Reading a minibinder's interface with a RidA family protein

An isoleucine, flanked by proline and glycine in a loop, is the signature residue of this site on a RidA family protein from a Chloroflexota bacterium. Its partner is a 64-residue helical minibinder. All structures and binding outcomes here are computed predictions, not assay results.

Target sequence: MSQKVAISTNRAAAPIGPYSQGVRWDRLIFTASVPTSNPAHGAAPEGDVRAATRNALENIKAIVEAGGSSLDQVLKVTLYIRDMADFATINEVYTQYFANEPRPARSLVTVPAARSPVSFDAIAYVPE

Starting binder: SIEEEILDLLENDPEFRAAVRDYARRKGYARYSPEEFVRDLFLDYPAEEVRQFLEELYEESRRR

Initially, the binder's L41, Y45, E49 and F53 surround that isoleucine, I16. Its Y23, K27 and Y29 meet the target's A14, and its D44 hydrogen-bonds to the target's T36 and S37. Each step mutates the best design so far and is compared with it.

What do Y29→W, in the loop after helix 2, and L41→A, in helix 3, do together? Predicted binding is greatly reduced, with no reliable bound arrangement. Y29 hydrogen-bonded to the target's A14 backbone, and L41 lay against its I16. Either the larger ring or the shortened hydrophobic side chain could be responsible.

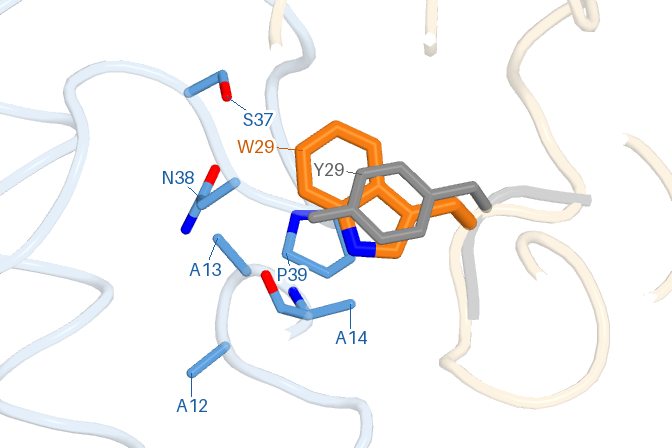
Y29→W near the target's A14, N38 and P39, with the old side chain gray, the new one orange and target residues blue. Dashes in these pictures mark polar contacts in a single prediction; only those that persist from model to model count as bonds in the text.

How do E35→A and F37→Y in helix 3 fare? They are predicted to be beneficial and are carried forward. Neither position had a lasting target contact. Now Y37 grazes the target's I16, and the binder's L43 rests on the target's A43. These modest additions do not clearly explain the gain.

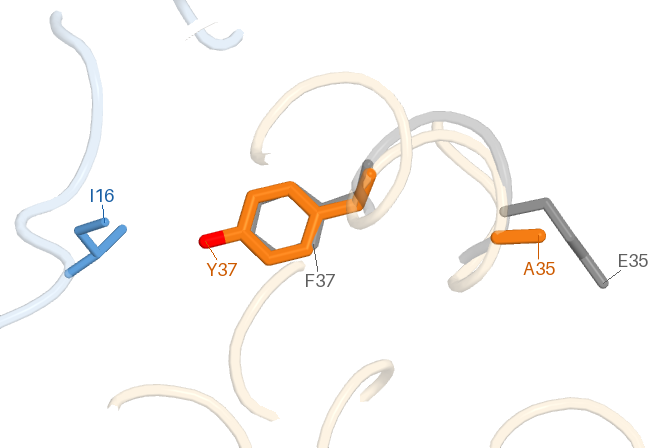
F37→Y and E35→A, with the target's I16.

What follows from Y23→N in helix 2? The modelled interaction gets much weaker, and the binder's placement becomes uncertain. The tyrosine covered the target's A14 and hydrogen-bonded to its P15 backbone. Asparagine can form hydrogen bonds too, but probably lacks the reach and surface to substitute.

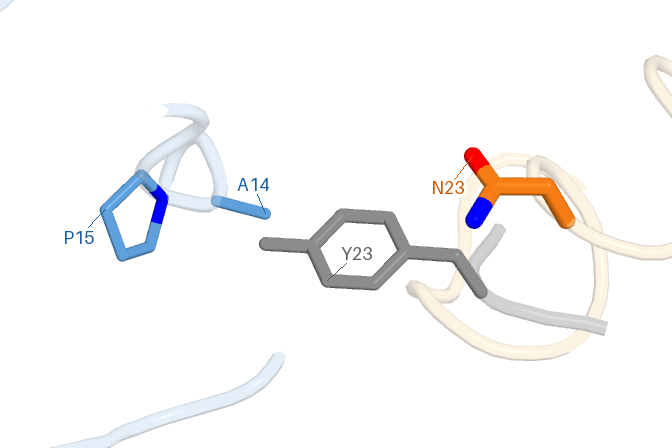
Y23→N beside the target's A14 and P15.

What about G28→F in the loop with D44→L in helix 3? The pair is predicted to be severely damaging, leaving no dependable complex. G28 only brushed the target's N10 and P39, where a ring may be hard to fit. Leucine's side chain cannot make D44's hydrogen bonds to the target's T36 and S37. Either change might suffice.

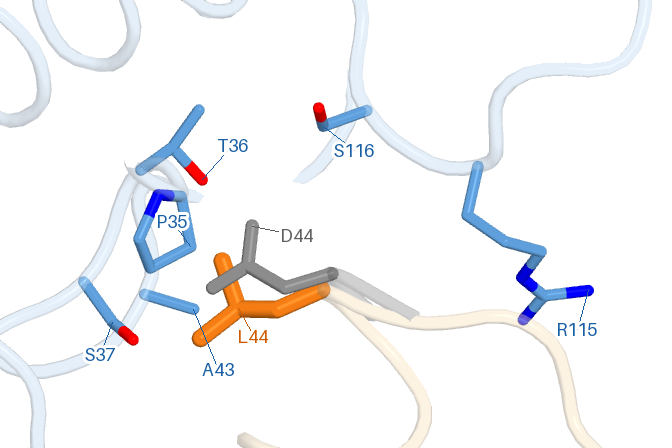
D44→L laid onto the earlier design's pose, near the target's P35, T36 and S37.

What is the effect of R26→V in helix 2? It is predicted to be neutral and is not kept. The hydrogen bond to the target's N10 survives because it uses the binder's backbone, which valine also supplies. The binder's Y29 stops packing against the target's A14, at no evident cost.

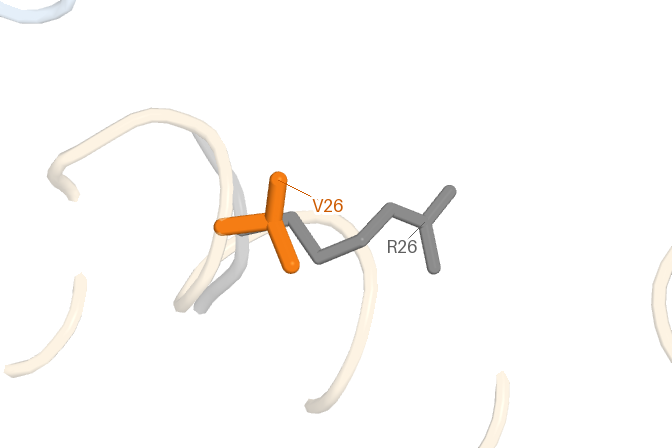
R26→V, with no target residue close enough to be drawn.

How does the binder respond to R31→Y in the loop and D40→S in helix 3? Predicted binding is essentially unchanged, so the best design so far stands. R31's hydrogen bond to the target's A40 backbone and D40's to its A43 backbone both disappear, and the binder's Y23 and Y29 lose some packing. Its Y32 picks up the A43 bond, perhaps compensating.

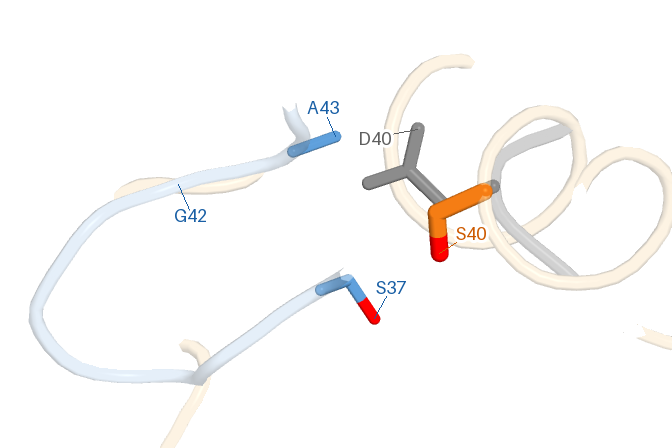
D40→S near the target's S37, G42 and A43.

What comes of D40→N and D44→E in helix 3 with F53→H in helix 4? Together they are predicted to be deleterious. The binder's N40 loses the bond to the target's A43. The longer E44 keeps the target's T36 but exchanges S37 for S116. H53 still meets the target's I16, though with a more polar ring, while the binder's L41 loses that contact. The cost cannot be assigned to one mutation.

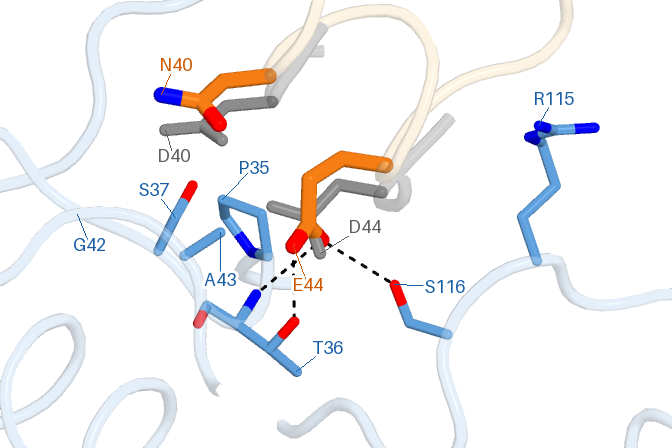
D44→E and D40→N near the target's T36, S37, A43 and S116.

What does Y29→W do alone? Predicted binding is sharply reduced. Tryptophan lies along the target's S37, N38, P39 and G42 but gives up A14, including the hydrogen bond, and the binder's Y32 stops packing on P39. This mutation could therefore account for the first step's loss without L41→A.

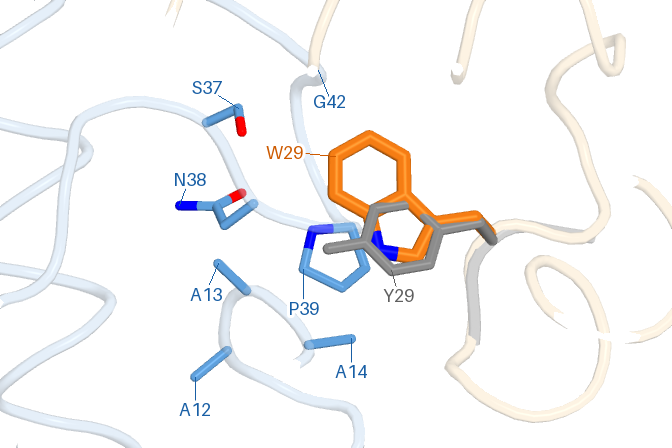
Y29→W among the target's A14, S37, N38, P39 and G42.

How about Y32→T in the same binder loop? Predicted binding is improved, and this becomes the best design so far. Tyrosine packed against the target's P39 and G42 and bonded to their backbones. Threonine makes no persistent contact, and the binder's R31 also releases the target's A40. Contacts do not explain this gain; a smaller residue may simply suit the loop here.

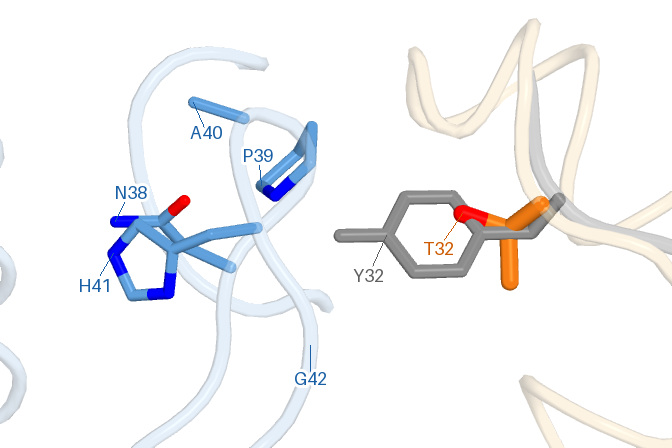
Y32→T beside the target's N38, P39 and G42.

What happens with Y29→F, which removes a hydroxyl? It is predicted to be strongly deleterious. The ring loses its hydrogen bond to the target's A14 and settles against A13, S37, N38, P39 and G42. The binder's Y23 leaves the target's A14 and P15, and its D40 loses the bond to the target's A43. New contacts, including a backbone bond from the binder's L43 to the target's S116, apparently cannot compensate in this sequence.

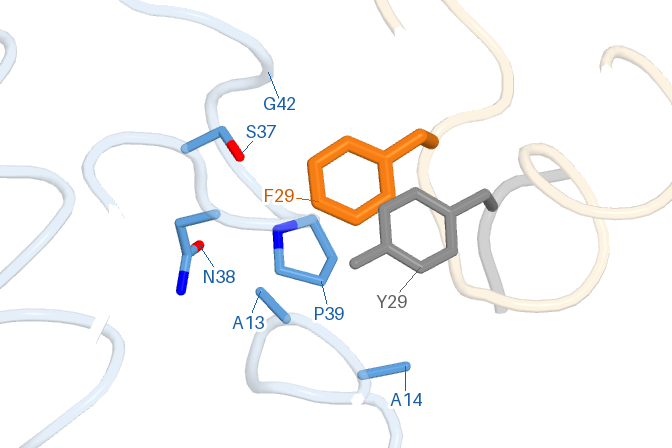
Y29→F among the target's A13, A14, N38 and P39.

Where do Y45→Q, in the loop after helix 3, and F53→M lead? The modelled interaction gets far weaker, with no trustworthy placement. Both rings lay against the target's I16, and Y45 also covered its P35. Flexible side chains probably cover this nonpolar patch less well, though the two effects cannot be separated.

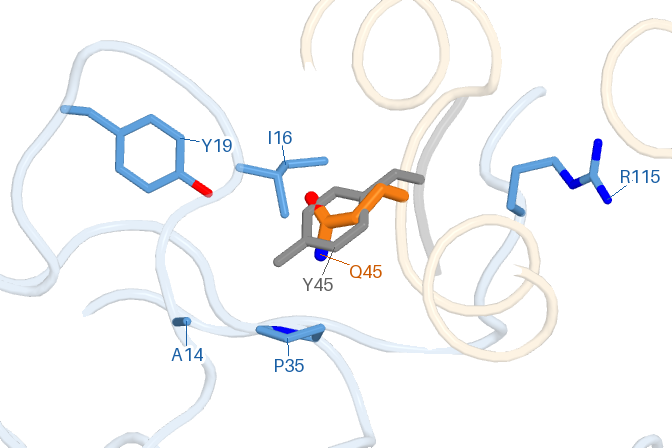
Y45→Q laid onto the earlier design's pose, near the target's I16, Y19 and P35.

What results from E3→K in helix 1, Y29→V and E49→D in helix 4? The combination is predicted to be highly damaging, and no clear complex emerges. E3 had no stable contact. Valine removes Y29's ring and its bond to the target's A14, while aspartate shortens a side chain that touched the target's I16. Position 29 is a plausible but unproven cause.

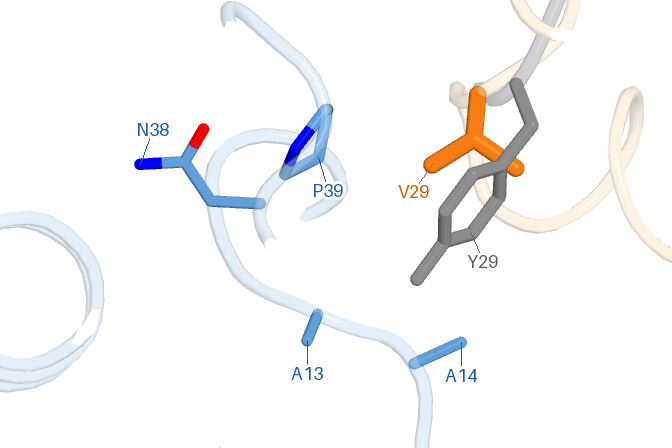
Y29→V near the target's A14, N38 and P39.

How do Y45→V and E49→F work out? Predicted binding is again greatly reduced, and the binder finds no convincing position. Both original residues contacted the target's I16. A ring at 49 evidently does not make up for removing the one at 45, and may itself be disruptive.

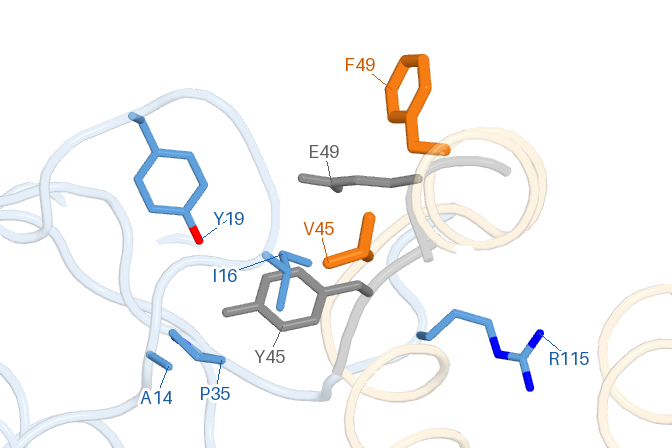
Y45→V and E49→F near the target's I16, Y19 and P35.

What of K27→L in helix 2, Y29→F and F42→V in helix 3? They are predicted to be severely deleterious, with no well-defined complex. K27 lay against the target's A14, and F42 bonded to its R115 through the backbone. Since Y29→F alone is already costly, little can be inferred about the other two.

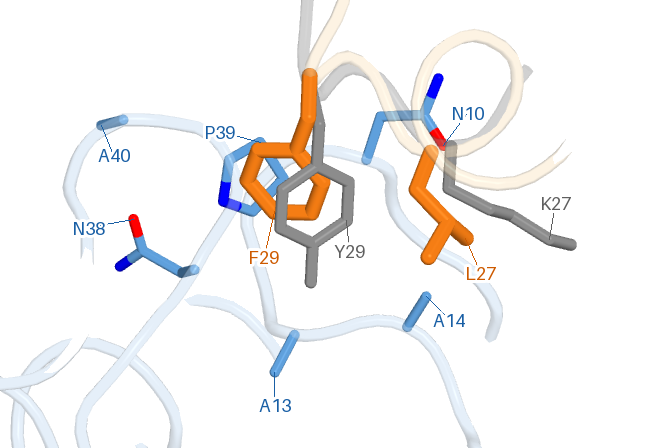
Y29→F and K27→L laid onto the earlier design's pose, near the target's A14, N38 and P39.

What does T32→L bring? The modelled interaction gets weaker. Threonine made no regular contact, and leucine only skims the target's G42. In this setting, the extra nonpolar bulk seems to buy little useful packing.

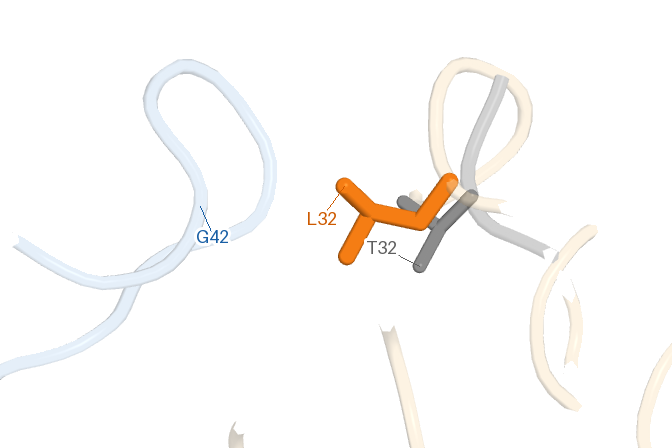
T32→L near the target's G42.

How does G28→N turn out? Predicted binding is reduced. Asparagine makes fuller contact with the target's N10 than glycine did, so lost packing is an unlikely explanation. The binder's loop may depend on backbone angles that glycine adopts most easily.

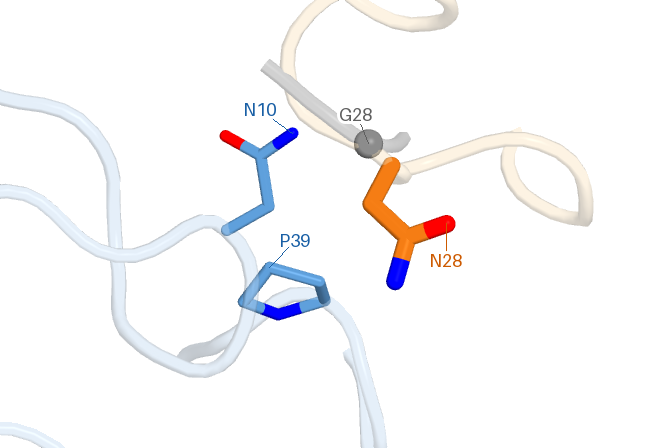
G28→N beside the target's N10 and P39.

What happens when Y29→F, T32→L and D44→N are combined? They are predicted to be advantageous and are kept. F29 again lies against the target's A13, S37, N38, P39 and G42, and the binder's Y23 again leaves A14 and P15. Now, however, L32 rests on the target's A43. The uncharged N44 keeps the target's P35 and T36 but releases S37, which bonds instead to the binder's D40 as that residue loses its bond to A43. The binder's R31 regains the target's A40 backbone, and its E3 forms a salt bridge with the target's R115. Two individually unfavorable mutations thus appear to fit a rearranged interface. D44→N is never tested alone, so it cannot take sole credit.

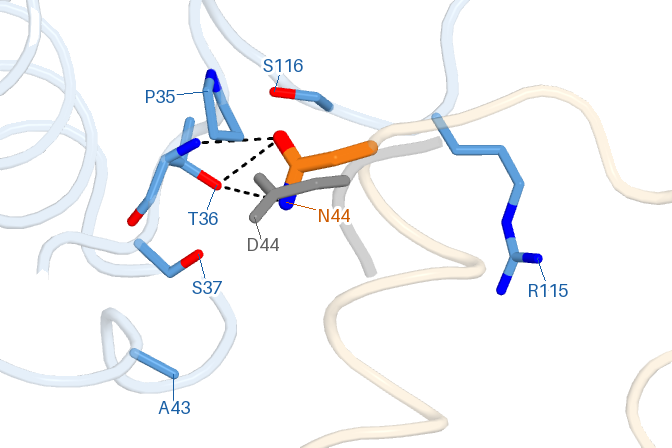
D44→N near the target's P35, T36, S37 and R115.

This is the best design overall. It carries E35→A, F37→Y, Y29→F, T32→L and D44→N, has a confidently modelled interface, and is predicted to bind far better than the start.

Final binder: SIEEEILDLLENDPEFRAAVRDYARRKGFARLSPAEYVRDLFLNYPAEEVRQFLEELYEESRRR

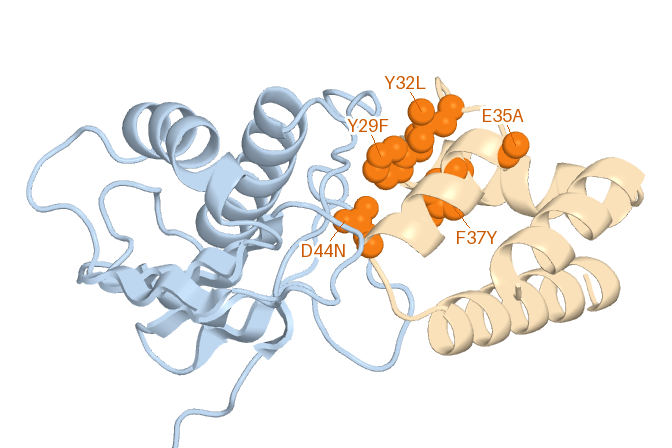
The final complex, with the target pale blue, the binder pale orange and side chains that differ from the start as orange spheres.

For this target, the predictions favor aromatic cover over its I16 and P35, supplied by the binder's Y45 and F53, and a compact hydrogen-bonding side chain at binder position 44 facing the target's T36. Against the target's N38 and P39, they favor a six-membered ring at binder position 29: tyrosine, or phenylalanine when accompanied by L32 and N44. In that last arrangement, the binder's acidic E3 and D40 engage the target's R115 and S37, while the backbones of its F42 and L43 bond to the target's R115 and S116.

The predictions also favor keeping the binder's G28 and, cautiously, Y23, whose replacement is tested only while it still touches the target. They discourage tryptophan at 29 and, on evidence from combined mutations, valine at 29, leucine or glutamate at 44, and removing the ring at 45. Binder positions 29, 32 and 44 are best judged together, since additional contacts alone do not ensure stronger predicted binding.